The target was the MIP18 family-like domain-containing protein.

Target sequence: MSEETTEGTRPSDLVRDTLPDEESTPQPDQGSAPTVSLPTVDDVVEAMKDVIDPELMVNVVDLGLVYGIQIDDDANVTIDMTLTSPTCPLTDRLEYDTQTVLEGIVNSVAINWVWLPPWGLERITPDGRQQLQAIGFNV

Starting minibinder: PPAFRSREERERNLVLLRIFGERLLFDIELVARQPSGEHVEAVRRSAEDFRDHARDFLERLAAQ

Computed backbone of the complex, before any changes:
């Protein structure tokens, strides 16, 4: 498994549970069986830490800009995301960077831009706050 | 609040103030397009954030 059951997206890193083995084939040896491995929410979150907000110079996860991640059974991912400043030029750049960092991990990715609830400084993680403070932001 | 300790700190915090100003303008446009309770609440929160950050920025500037 894949899995423990979770609603919508599985945020935990899941390894397959112990089930008895009961598939049935003995082994010679198998080459690797063909398996399709879905990314986990944590896999997507870690990749998104390489997507940088160019205004604040901190990644979008530590700025609290990622509001949700949905992954379907075919590894198509939708990321609910916002901006610190809702200007149009940043959406194209962040979409491109998001596709780049997830290449090879997901089948497809799309950003669903959301504007509510409004982003604010309270969403920044402790690591993001420390990074911002180190470069001179009073957060 | 204490004065800015450097020109770089001031410039960083001007970026932050601009971000909240742009957020407020965007939320005002949401209400202008469709006045809903959710959009009105967004303006209220954005206006409070902008007010607080502008006050802090101006007080630090005056302390220079």
């Amino acid at each position: 498994m894949s899995e423990e059951t979770t609603e919508g997206t599985r945020p935990s890193d899941l390894v397959r549970d112990t089930l008895p083995d009961e598939e049935s084939t003995p082994q010679p040896d198998q080459g690797s069986a063909p398996t399709v491995s879905l990314p986990t929410v944590d896999d997507v979150v870690e990749a998104m830490k390489d997507v940088i907000d160019p205004e604040l110079m901190v990644n979008v996860v530590d700025l609290g800009l990622v509001y949700g991640i949905q992954i379907d059974d075919d590894a198509n991912v939708t990321i609910d995301m916002t901006l610190t400043s809702p200007t149009c030029p940043l959406t194209d750049r962040l979409e491109y960077d998001t596709q780049t960092v997830l290449e090879g991990i997901v089948n497809s990715v799309a950003i669903n831009w959301v504007w509510l609830p409004p982003w604010g400084l309270e969403r920044i993680t402790p690591d993001g706050r420390q990074q911002l403070q180190a470069i001179g932001f009073n957060v | 609040p204490p004065a800015f300790r450097s020109r770089e700190e001031r410039e960083r915090n001007l970026v932050l103030l601009r971000i909240f100003g742009e957020r407020l303008l965007f939320d005002i446009e949401l209400v202008a397009r469709q006045p809903s309770g959710e959009h009105v609440e967004a303006v209220r929160r954005s206006a409070e954030d902008f007010r607080d950050h502008a006050r802090d920025f101006l007080e630090r500037l005056a302390a220079q």

Every structure and outcome here reflects a computed prediction of the interface, not a laboratory measurement.

## Mutant 1: R12F, I19R

Introducing R12F and I19R was predicted to lower binding sharply, so the starting design remained the incumbent. On helix 1, F12 lost arginine's hydrogen bond to the target's I135 backbone and its packing against M57, G136 and F137. I19 had rested on target L56 and T84, whereas R19 formed salt bridges with target D53 and E55. Burying that charge may have been costly, but neither replacement was isolated.

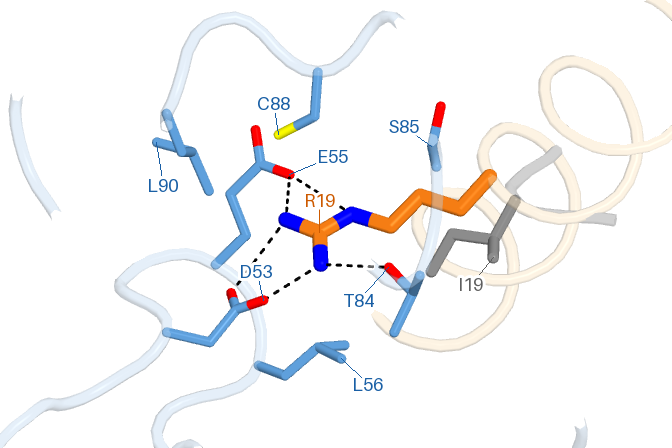
I19R beside target D53, E55, L56 and T84, with the old side chain gray, the new one orange and target residues blue. Dashes in these pictures mark polar contacts in a single prediction; some don't hold up in repeat predictions, and the text doesn't count them.

## Mutant 2: R23V

For the binder carrying R23V, predicted association was disfavored relative to the incumbent. R23 had reached from helix 1 to hydrogen-bond with the target's L83 backbone and lie against P86. Valine, short and without a side-chain donor, only grazed that surface, which probably explained the loss.

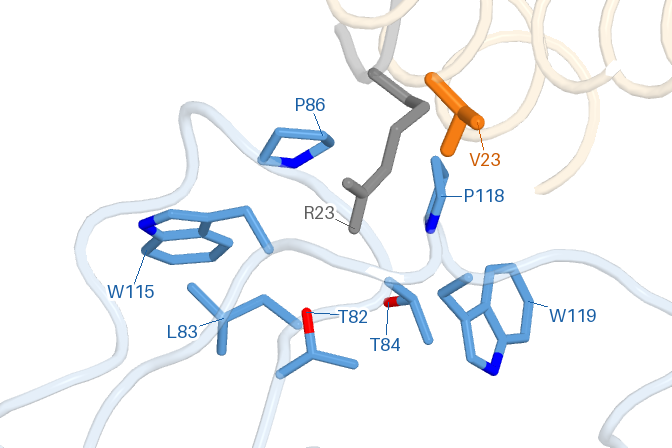
R23V near target L83, T84, P86 and W119.

## Mutant 3: E22D, L30Q

With E22D and L30Q, predicted affinity went up, and this mutant became the incumbent. On helix 1, D22 kept the hydrogen bond to target S85 while shedding glutamate's close approach to the negatively charged target E55. Position 30 made no stable contact before or after. Reduced repulsion was a plausible cause, though Q30 may have contributed.

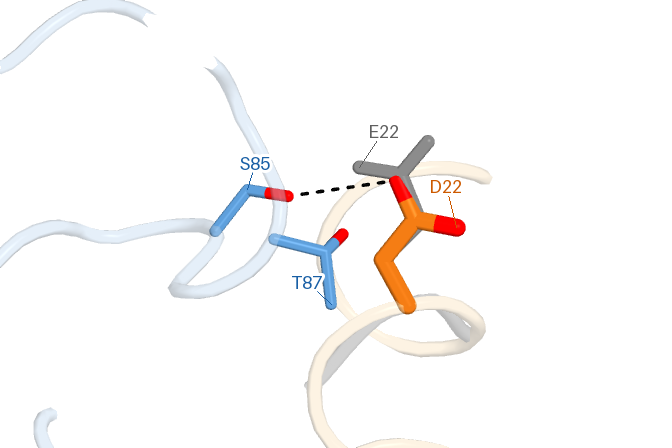
E22D near target S85 and T87, with the old binder laid onto the new pose.

## Mutant 4: F26H, H39A

Introducing F26H and H39A lowered modelled binding greatly, and neither was kept. F26 on helix 1 had covered target P86, T87 and W115, but the smaller, more polar histidine retained only P86. On helix 2, A39 gave up the contact with target L116. Either loss of packing could have mattered.

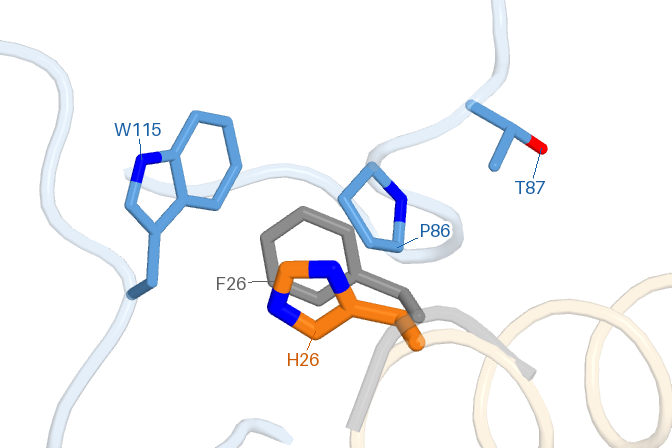
F26H beside target P86, T87 and W115.

## Mutant 5: N13M, F26W

For the binder carrying N13M and F26W, computed association was strongly disfavored, and the incumbent stood. N13 on helix 1 had hydrogen-bonded to the backbone of target G136 and N138; methionine merely leaned on N138. W26 touched the same residues as phenylalanine, while binder R18 lost its salt bridge to target E55. The missing bonds were one likely cost, and the bulkier ring was possibly another.

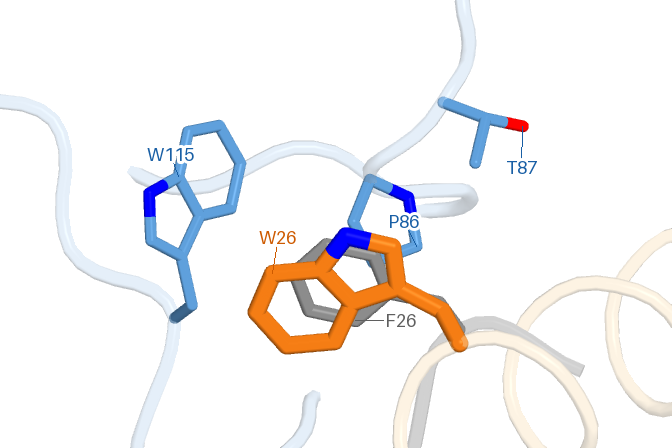
F26W beside target P86, T87 and W115.

## Mutant 6: N13L, R60T

With N13L and R60T, predicted affinity fell steeply, and both were discarded. Leucine resembles asparagine in size but lacks its amide, and L13 held no lasting contact. On helix 2, T60 lost arginine's faint touch on target N138, and binder E9 also lost its hydrogen bond to that residue. The hold on this target loop appeared to loosen from several sides.

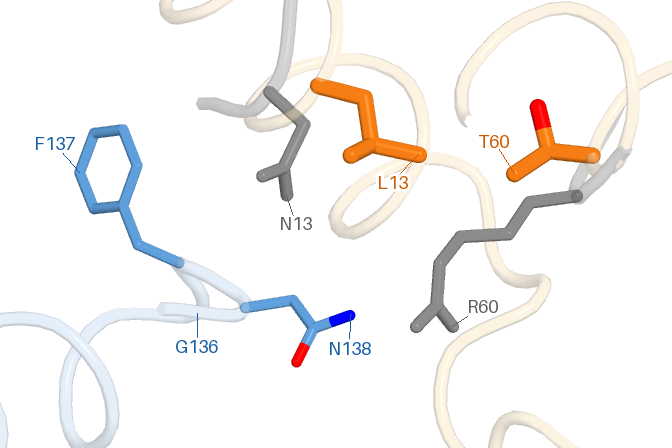
N13L and R60T near target G136, F137 and N138.

## Mutant 7: Q34E, H53I

Introducing Q34E and H53I was predicted to raise binding, and both were carried forward. In the incumbent, H53 on helix 2 had no stable contact, whereas I53 settled against target L121, a suitable partner for a nonpolar side chain. Loop position 34 stayed off the interface. Binder F20 and R60 also gained packing on target G120 and N138, respectively. The added packing may have outweighed a new like-charge approach between binder D49 and target E122, but the replacements could not be credited separately.

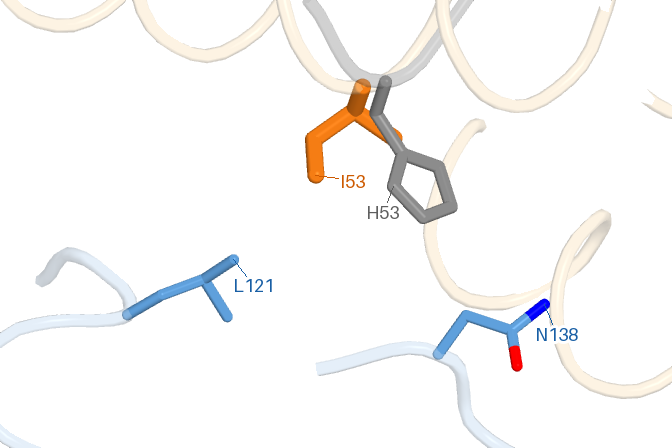
H53I near target L121 and N138.

## Mutant 8: D27S

For the binder carrying D27S, predicted association was favored, making it the new incumbent. D27 on helix 1 had only brushed target P118, and serine made no persistent contact. One turn away, however, binder R23 gained hydrogen bonds to the backbone of target T84 and W119. Removing a neighboring negative charge may have freed the arginine to engage the target.

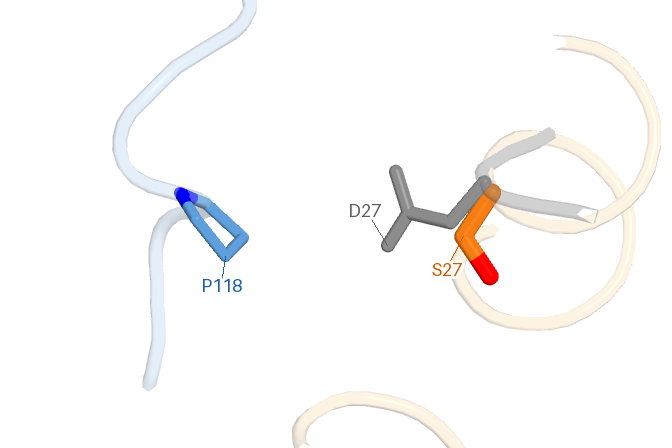
D27S near target P118.

## Mutant 9: F4Q, R12K

With F4Q and R12K, computed affinity went down, and the incumbent stayed. K12 still lay against target G136 and F137 but lacked the hydrogen bond to the I135 backbone, suggesting that positive charge alone could not stand in for arginine. In a binder loop, Q4 lost a marginal contact with target N138, which may also have counted.

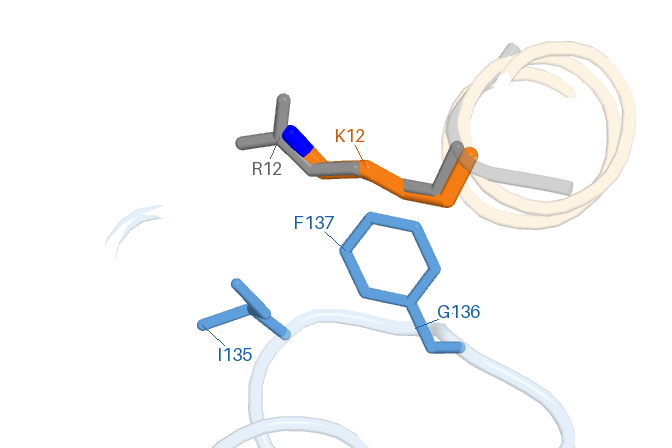
R12K beside target I135, G136 and F137.

## Mutant 10: N13D, L16Y

Introducing N13D and L16Y weakened predicted binding severely, so neither was retained. D13 lost both backbone hydrogen bonds and scarcely reached target N138. On helix 1, Y16 extended leucine's contact with target F137 to L121 and V139. This broader packing either failed to compensate or was itself a poor fit.

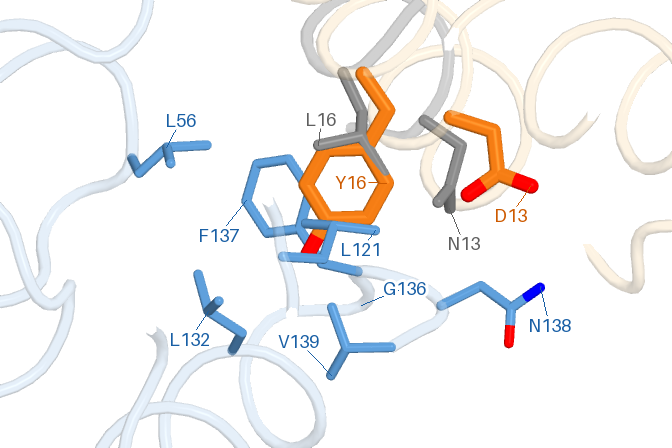
L16Y and N13D near target L121, G136, F137, N138 and V139.

## Mutant 11: E9Y, F26L

For the binder carrying E9Y and F26L, modelled association fell far behind the incumbent's. On helix 1, Y9 traded a hydrogen bond with target N138 for packing. L26 kept target P86 and W115 but lost T87, perhaps because leucine lacks a broad, flat ring. The penalty could have come from either site.

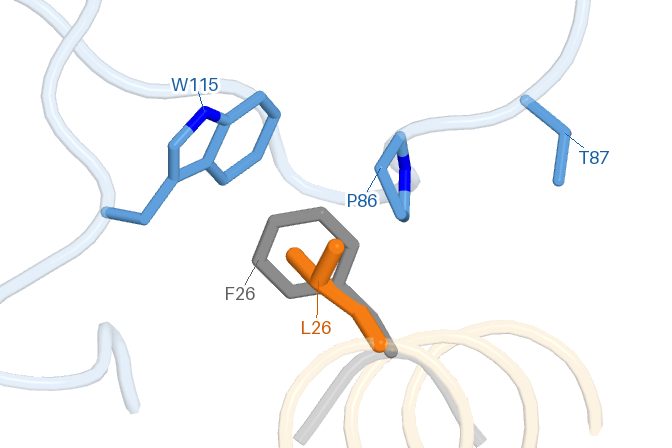
F26L beside target P86, T87 and W115.

## Mutant 12: N13M

With N13M alone, predicted affinity dropped, and the replacement was set aside. Methionine forfeited the bonds to the backbone of target G136 and N138, along with packing on F137. Its flexible, nonpolar side chain seemed a poor match for exposed backbone, which supported a role for N13M in mutant 5.

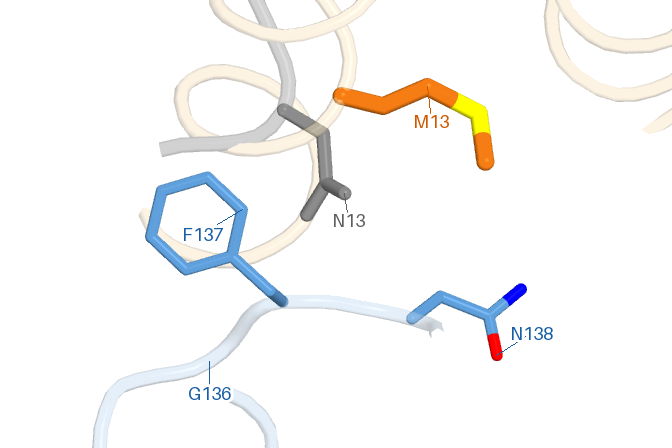
N13M beside target G136, F137 and N138.

## Mutant 13: R18F, F26E

Introducing R18F and F26E was predicted to lower binding greatly, leaving the incumbent in place. Position 18 on helix 1 had no settled contact as either residue. E26 lost target T87 and placed a carboxylate against the largely nonpolar P86 and W115. Stripping water from that charge was probably costly, although an effect of F18 was not excluded.

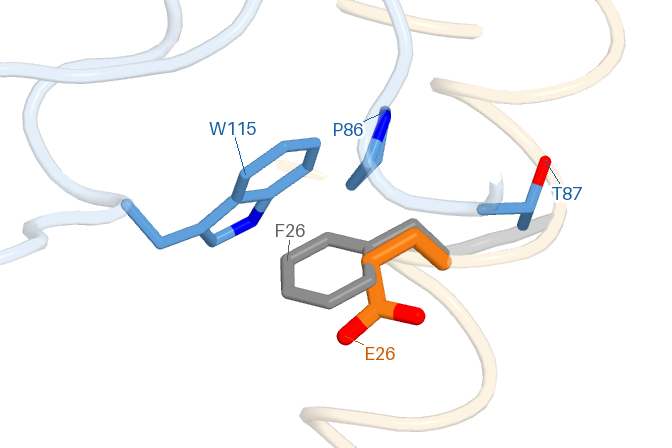
F26E beside target P86, T87 and W115.

## Mutant 14: L16F

For the binder carrying L16F, computed association was less favorable than the incumbent's. Phenylalanine kept target F137 and added L56, L121 and V139, so the contacts alone did not explain the decline. As with tyrosine earlier, a rigid ring may have crowded a space better suited to leucine.

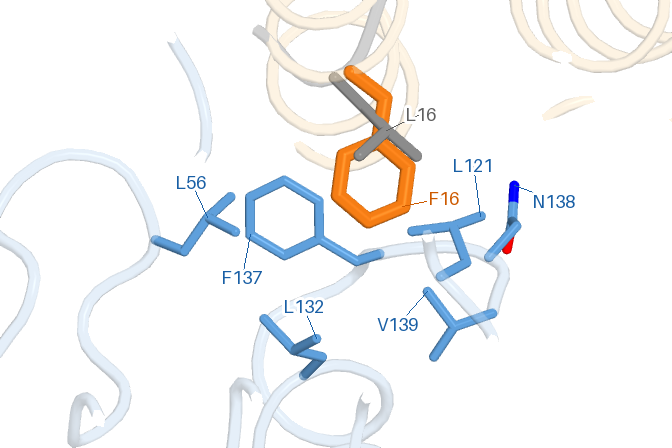
L16F among target L56, L121, F137 and V139.

## Mutant 15: N13D

With N13D alone, predicted affinity declined, and the incumbent held. Aspartate has nearly asparagine's shape but cannot donate a side-chain hydrogen bond, and the links to the backbone of target G136 and N138 vanished. Binder E9 and R60 also lost contact with target N138. Together with the methionine and leucine mutants, this suggested a need for the amide itself.

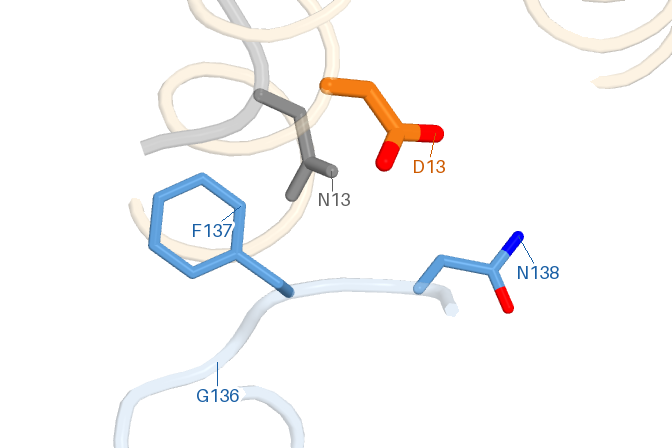
N13D beside target G136, F137 and N138.

## Mutant 16: L16A, D56M

Introducing L16A and D56M cut modelled binding sharply, and both were dropped. A16 still touched target F137, and M56 on helix 2 packed against target N138, which aspartate had only skimmed. Binder D49 and I53 gained contacts with target L121, but E9 lost its bond to target N138, and binder R12 and F20 lost some packing. Alanine may have underfilled leucine's space, or methionine may have disturbed the target loop.

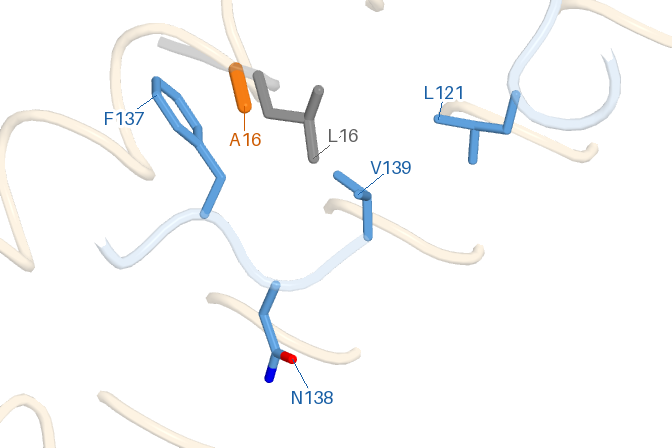
L16A near target L121, F137, N138 and V139.

## The resulting design

The best design was mutant 8, which carried E22D, D27S, L30Q, Q34E and H53I. It was predicted to bind far better than the start, with a confidently modelled interface.

Final sequence: PPAFRSREERERNLVLLRIFGDRLLFSIEQVAREPSGEHVEAVRRSAEDFRDIARDFLERLAAQ

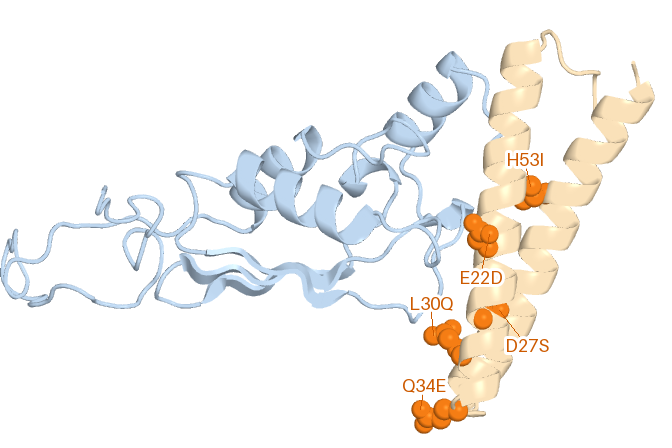
The final complex, with the target pale blue, the binder pale orange and side chains that differ from the start as orange spheres.

## What the predictions favored

Helix 1 carried most of the interface, and the predictions favored side chains there that could hydrogen-bond to the target's backbone: R12 to I135, N13 to G136 and N138, and R23 to L83, T84 and W119. Single replacements supported asparagine at 13 and arginine at 23. The case for R12, and for E9 bonding to target N138, rested on paired replacements.

Nonpolar contacts appeared to need a matched size. Leucine was preferred at 16, against target F137, and phenylalanine at 26, against target P86, T87 and W115, although position 26 was never changed alone. Binder V15, I19 and F20 supplied further packing.

On helix 2, E38 and H39 met target L116, A42 and R45 met target P118, and R45 formed a salt bridge with target E122. I53 arrived in a favored pair, but its contact with target L121 was not steady in the final model.

The favored designs had a short acid at 22, ultimately bonding to target S85 and T87 clear of E55, and the best had a small neutral residue at 27 beside R23. The predictions argued against removing the backbone hydrogen bonds or putting a ring at 16 and, less certainly, against charge at 19 or 26. Additional contacts alone did not ensure better predicted binding.